User: How does an antibody grip a site that mixes strand backbone, greasy helix side chains and acidic patches? The target is a PH domain-containing protein from Nitrospirota.

Target sequence: MHYVRIGKKALNLDSIAYCEVQAWQDELTVKVYFTGSANNTPLVFGEAEAKDLWKYLEYIAEKPV

Starting antibody Fv: VH: QVQLVQSGAEVKKPGSSVKVSCKASGGIFGYAYLSWVRQAPGQGLEWMGWIAPRNGRTNYAQKFQGRVIITADESSNTAYMELNSLKSEDTAVYYCAKGIIFIDFPKGIIFGSVFDIWGQGTMVTVSS VL: DIVLTQTPLSLPVSLGDQASISCRSSQSLLYSDDNTFLHWYLQKPGQSPKLLIYKVSDRASGVPDRFSGSGSGTDFTLKISRVEAEDLGVYFCSQSSHALPITFGAGTKLELK

A model of the two together, with the target as the first chain:
């Protein structure tokens, strides 16, 4: 239903189960895990794409629970 | 390698406050959620809360709500934990820690973390 | 809050023994089908805790393969295939699977007989 564009990829927001965010040294990594398969390989975003995705995640995370 | 370096040991009287600092050397401070975890002598670990340094948002364990204040200064890569109204039961080693955070993307909820980098710990002793 | 119960609280061993430590949670740690957020830390004497295993079975960087984790739902196990001197200390399980707060088990002290 809803998609977000990160770099050249479009992520289907409705298919995302959870994300991992890790900041090591000067590198930011975001791993996106999808619903329907807990053993699925995550989609991995590196530095520039990770920062774009992180900005979107921060926007979402600021909403009331 | 990223290090978390904490301020030195403190001895406090009941009813006073303590403020412990945690400076990150290296790494991306603004993107890391930084937690405070304490350990009473001979006891287990107890998560107190965390801060997101980019926007200053905090979450505290209910046990510490109203007594703990976690702050961060992104320009100095330093976080602080202040614990007020100290009691003898607050005698513990206080750690700052960071690592991978877990986000429920559809709900926009940060629901957890695992800590792969820990400070050296700060002993706070509360005695009369 | 989710309570984690570790057994045993003290585990005397000889070097070279296999060791097994249990962590049981007060409720299922399963998040989103097969995702389970149960972690293990080791605290050696006089040191800060160090991450050993996260998400049940994933070894942290630099952790020897003699450490393995397993379990699901409410019951989890950390196994050490051959205990070495540097493995002595207190082992904690931790969970971050639902909502805050993050909680820890009381610890299991691995010590020489």

Expert: It has to pair with backbone, cover hydrophobic surface and accommodate charge. Initially, heavy-chain I101 and L-shaped neighbours in CDR-H3 follow a target strand, with backbone hydrogen bonds from I101 to target V21 and I103 to target C19. Numbering is sequential along each chain. None of these antibodies has been made or assayed, so all structures and outcomes are computed predictions.

User: What about heavy-chain R57E and I109F? R57 lies against target E62, and I109 against target V65.

Expert: The modelled interaction is essentially unchanged. Neither new residue keeps a steady contact, so those contacts seem dispensable here. The starting design remains the incumbent.

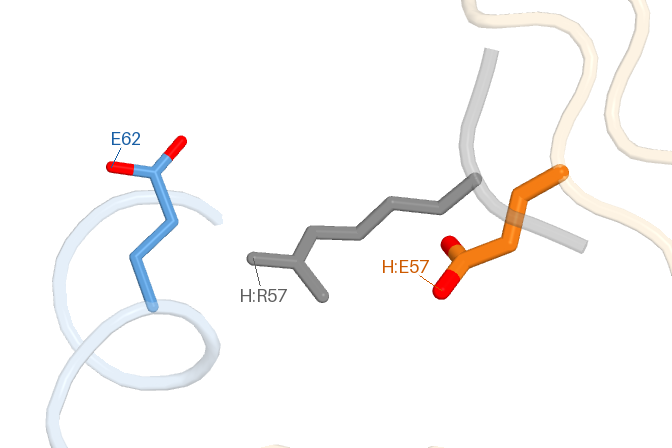
Heavy-chain R57E near target E62, with the old side chain gray, the new one orange and target residues blue. Only one of the repeated predictions is pictured each time, with dashes for its possible hydrogen bonds; the text follows the consensus of the predictions, so the two can differ.

User: And heavy-chain F105V with G108E? F105 touches target L13, I16, C19, Y56 and L57; G108 grazes target I60 and A61.

Expert: The modelled interaction gets stronger, making this mutant the incumbent. V105 keeps target I16 and gains a backbone hydrogen bond to A17. E108 hydrogen-bonds to target Y59 and forms a salt bridge with K63. These bonds plausibly outweigh the lost aromatic packing, though neither mutation is isolated.

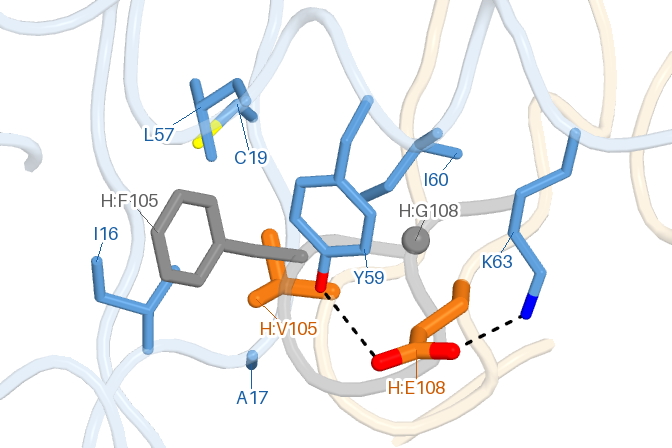
Heavy-chain F105V and G108E with target I16, A17, Y59 and K63.

User: What of heavy-chain A52Y, N55S and I103L? A52 has no steady partner, N55 bonds to target A61's backbone, and I103 pairs with target C19 while touching V21, W54 and I60.

Expert: Again the modelled interaction strengthens, and all three carry forward. Y52, in CDR-H2, hydrogen-bonds to target W54 and E58, while S55 meets target E62. L103 keeps the backbone pairing and reaches target L57. Together they probably cover the helical face better.

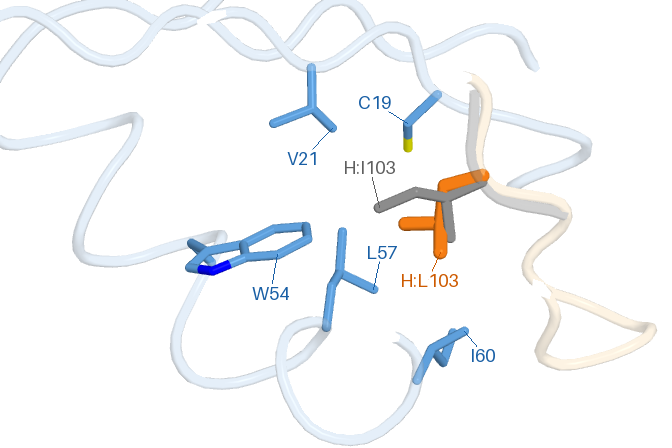
Heavy-chain I103L with target C19, V21, W54, L57 and I60.

User: Suppose heavy-chain R54I, G99L and V105I? R54 salt-bridges target E58, G99 skims target V21 and Q22, and V105 contacts target I16, A17 and L57.

Expert: The modelled interaction gets weaker, so the incumbent stays. I105 adds target Y18 and C19 but leaves L57, and L99 finds no steady partner. I54 cannot form the salt bridge, a plausible cost.

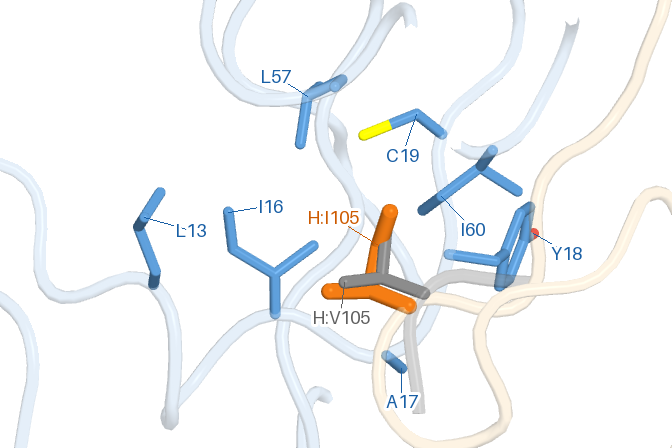
Heavy-chain V105I with target I16, A17, Y18, C19 and L57.

User: How do heavy-chain Y31S, Y33L and Y52N fare? Y31 touches target L28 and W54, Y33 target A61, and Y52 target W54, E58, A61 and E62.

Expert: The modelled interaction holds about level, and the incumbent stands. S31 retains target W54, L33 loses contact, and N52 bonds to target A61's backbone. The contacts don't explain why shedding three rings costs so little.

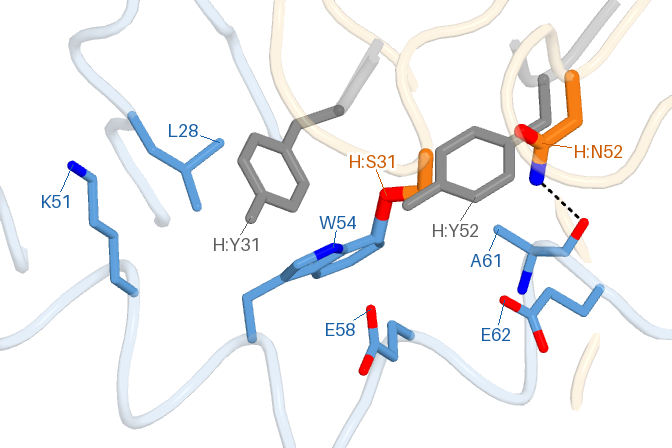
Heavy-chain Y52N and Y31S with target L28, W54, E58 and A61.

User: Consider heavy-chain R57E, G99S and D104F. R57 now bonds to the backbone of target A61 and K63. G99 brushes target V21 and Q22, and D104 brushes target A17, Y18 and I60.

Expert: This mutant's modelled interaction is much weaker, and it is dropped. E57 and S99 make little contact, and the pose shifts: heavy-chain F104 now pairs with target C19, and heavy-chain F102 with target V21. The strand pairing seems to slip by one residue, perhaps as F104 buries itself against target L57 and I60.

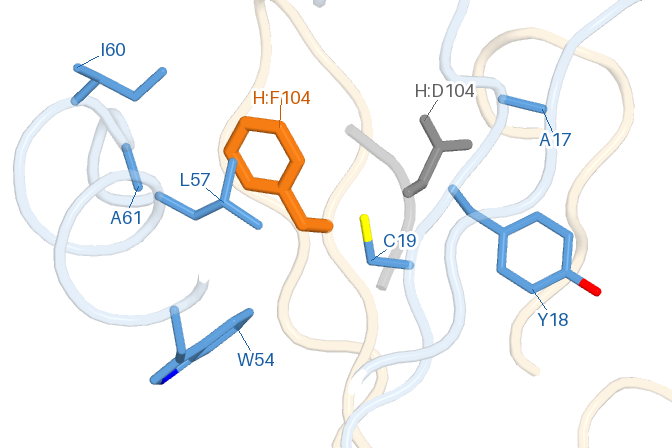
Heavy-chain D104F with target C19, L57, I60 and A61.

User: What about heavy-chain I28Y and G99Y? I28, in CDR-H1, rests on target D26 and E27; G99 is hardly engaged.

Expert: There is no real change in the modelled interaction, or of incumbent. Y28 adds target L28, while Y99 has no steady contact. Extra bulk apparently earns little here.

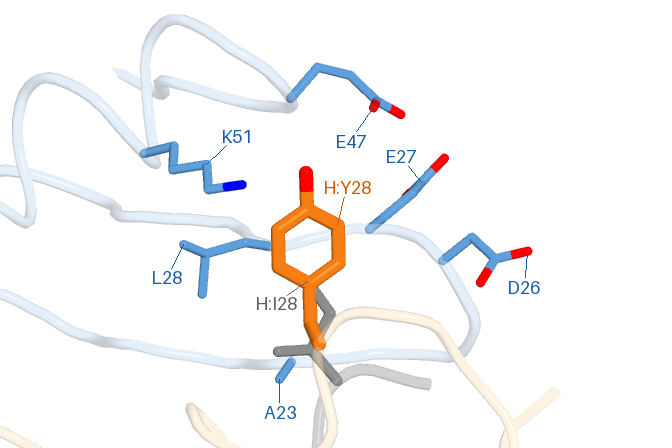
Heavy-chain I28Y with target D26, E27 and L28.

User: And heavy-chain N59D and F102L with light-chain Y54R? N59 grazes target V65, F102 covers target E20, and Y54 grazes target E20 and K31.

Expert: The modelled interaction stays similar, so none is kept. Light-chain R54 gains a salt bridge to target E20, while heavy-chain L102 largely withdraws and D59 has no partner. Gain and loss may cancel.

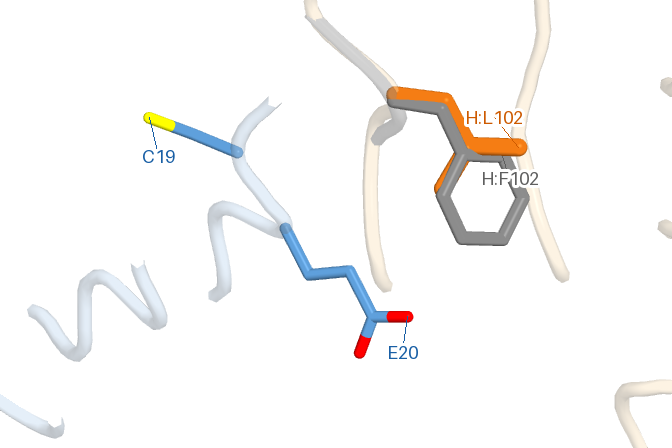
Heavy-chain F102L with target C19 and E20.

User: What happens with heavy-chain I28T, G99V and I117S? I28 contacts target D26 and E27, G99 little, and I117 target W24.

Expert: The modelled interaction is comparable, leaving the incumbent in place. T28 makes a backbone hydrogen bond with target Q25; V99 and S117 hold no steady contacts. Packing at this end seems negotiable.

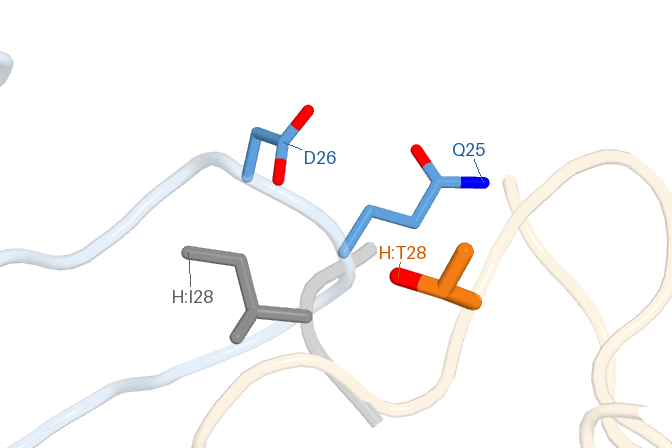
Heavy-chain I28T with target Q25 and D26, the old binder laid onto the new pose.

User: How about heavy-chain G26T and P106K? G26 skims target Q25, and P106 sits on target A17.

Expert: A stronger modelled interaction makes this the incumbent. K106 lies against target D14 and hydrogen-bonds to its backbone, whereas T26 has no steady partner. Lysine beside an acidic residue is the likelier contributor, though no salt bridge appears.

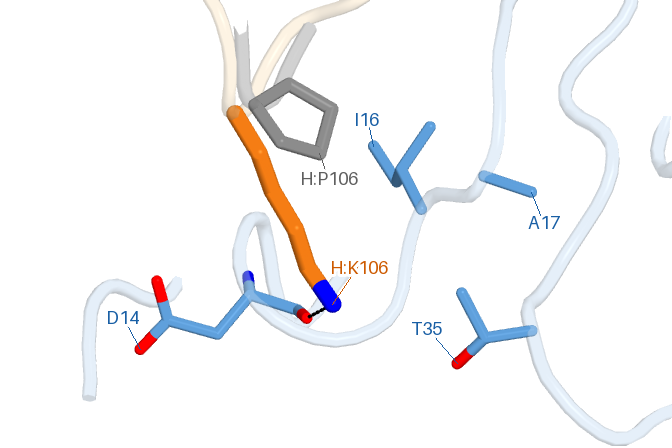
Heavy-chain P106K with target D14, I16 and A17.

User: What of heavy-chain G27D and I100N with light-chain N35A? G27 brushes target D26, I100 touches target E20 and Q22, and N35 target Y18.

Expert: The modelled interaction hardly moves, and the incumbent remains. N100 adds a hydrogen bond to target E20, A35 keeps target Y18, and D27 grazes target Q25. Heavy-chain I28 loses its packing, possibly offsetting the new bond.

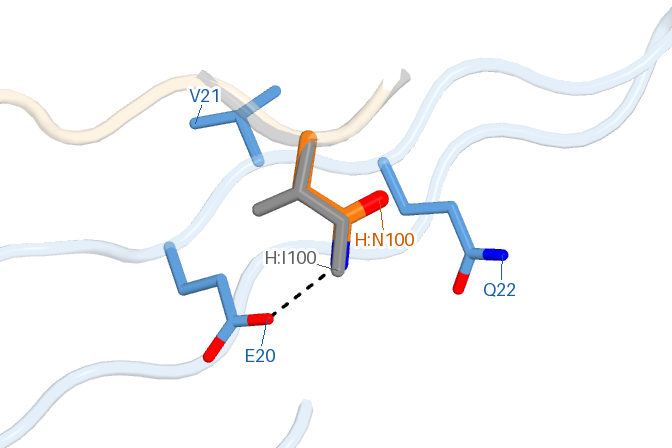
Heavy-chain I100N with target E20, V21 and Q22.

User: And heavy-chain V105L and I117L with light-chain N35E? V105 touches target I16 and L57, I117 now only grazes target W24, and N35 meets target Y18.

Expert: None is adopted, as the modelled interaction is about equal. L105 trades target I16 for L13, L117 settles on target W24, and E35 hydrogen-bonds to target Y18. These look like roughly equivalent ways of covering the same surface.

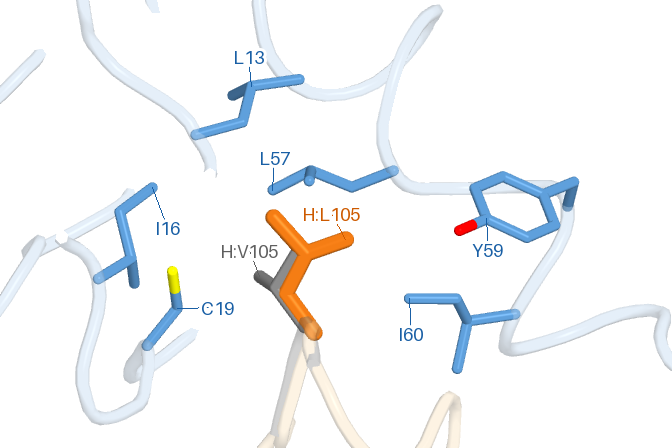
Heavy-chain V105L with target L13, I16 and L57.

User: Suppose heavy-chain D104G with light-chain F37P? D104 lightly touches target A17 and I60, while F37 lies on target Y18.

Expert: The modelled interaction weakens, and the incumbent stays. G104 remains marginal, and P37 loses target Y18. The missing aromatic contact could be responsible, or glycine and proline may disturb their loops.

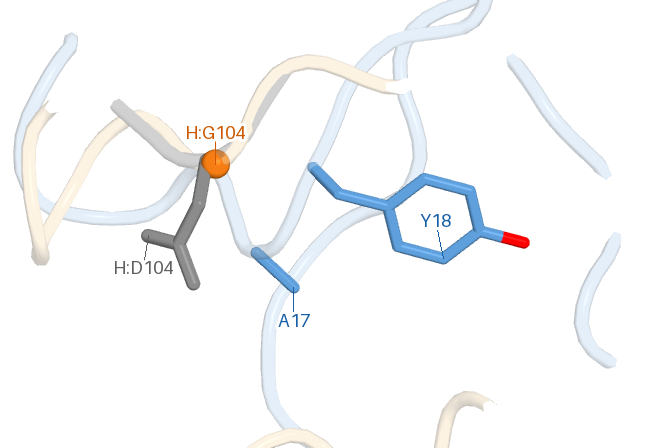
Heavy-chain D104G with target A17 and Y18.

User: What about heavy-chain T26G and Y33F with light-chain L100P? T26 and L100 lack steady contacts; Y33 rests on target A61 and bonds to its backbone.

Expert: Here the modelled interaction grows stronger, giving a new incumbent. F33 keeps the packing without the hydrogen bond, G26 grazes target D26, and P100 has no steady partner. Heavy-chain N59 reaches target V65, but the contacts offer no clear explanation.

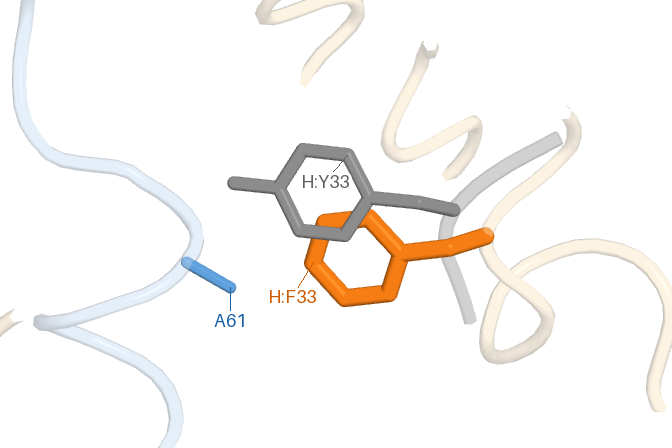
Heavy-chain Y33F with target A61.

User: How do heavy-chain Y52Q and D104I fare? Y52 bonds to target W54 and E58 and covers A61 and E62; D104 skims target A17 and I60.

Expert: The modelled interaction becomes far weaker, so both are discarded. Q52 keeps only the bond to target E58, I104 meets target Y18, and heavy-chain R54 loses its salt bridge. Since an earlier mutant tolerated Y52N, suspicion falls partly on position 104, where aspartate may support the loop's shape.

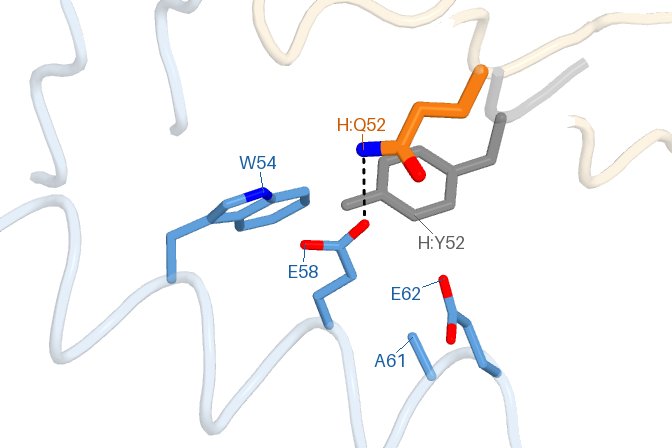
Heavy-chain Y52Q with target W54, E58, A61 and E62.

User: And heavy-chain G26R and S55E with light-chain N35T? G26 grazes target D26, S55 touches target E62, and N35 contacts target Y18 and bonds to N40.

Expert: The modelled interaction weakens sharply, and the incumbent holds. E55 puts negative charge beside target E62, and heavy-chain Y52 loses its bond to target W54. R26 remains marginal, while T35 keeps only target Y18. Repulsion is the likeliest cause, though it isn't isolated.

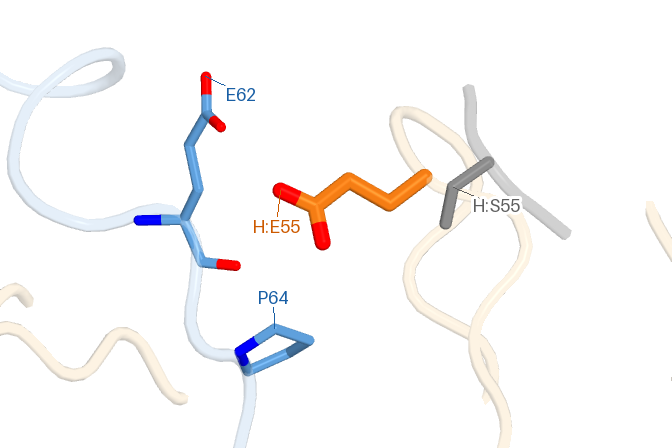
Heavy-chain S55E with target E62 and P64, the old binder laid onto the new pose.

User: Which design comes out best, and what does this target want?

Expert: The best carries heavy-chain Y33F, A52Y, N55S, I103L, F105V, P106K and G108E, plus light-chain L100P. Its modelled interaction is far stronger than the starting design's, with a confidently predicted interface.

Final sequence: VH: QVQLVQSGAEVKKPGSSVKVSCKASGGIFGYAFLSWVRQAPGQGLEWMGWIYPRSGRTNYAQKFQGRVIITADESSNTAYMELNSLKSEDTAVYYCAKGIIFLDVKKEIIFGSVFDIWGQGTMVTVSS VL: DIVLTQTPLSLPVSLGDQASISCRSSQSLLYSDDNTFLHWYLQKPGQSPKLLIYKVSDRASGVPDRFSGSGSGTDFTLKISRVEAEDLGVYFCSQSSHAPPITFGAGTKLELK

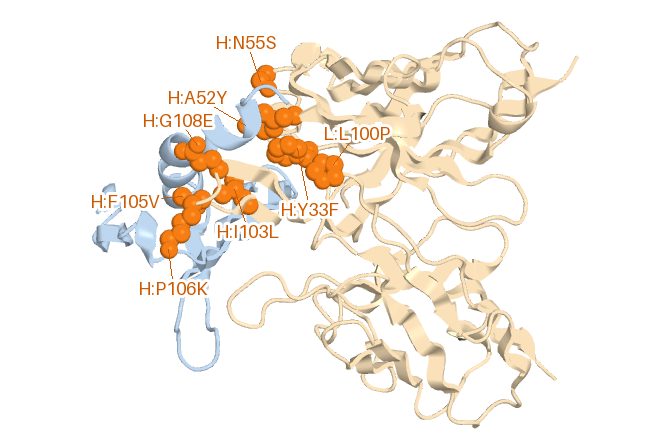
The whole final complex, with the target pale blue, the binder pale orange and side chains that differ from the start as orange spheres.

The predictions favor a CDR-H3 that pairs with target V21 and C19 through heavy-chain 101 and 103, with aliphatic side chains at 103 and 105 covering target I16, W54, L57 and I60. Around that core, they favor heavy-chain K106 beside target D14, E108 facing target Y59 and K63, and R54 facing target E58. Heavy-chain Y52 suits the helical face, although it appears replaceable, and light-chain F37 suits target Y18.

They argue against an acid at heavy-chain 55, beside target E62, and against replacing heavy-chain D104. Every mutant altering that aspartate has a weaker modelled interaction, though always alongside other mutations.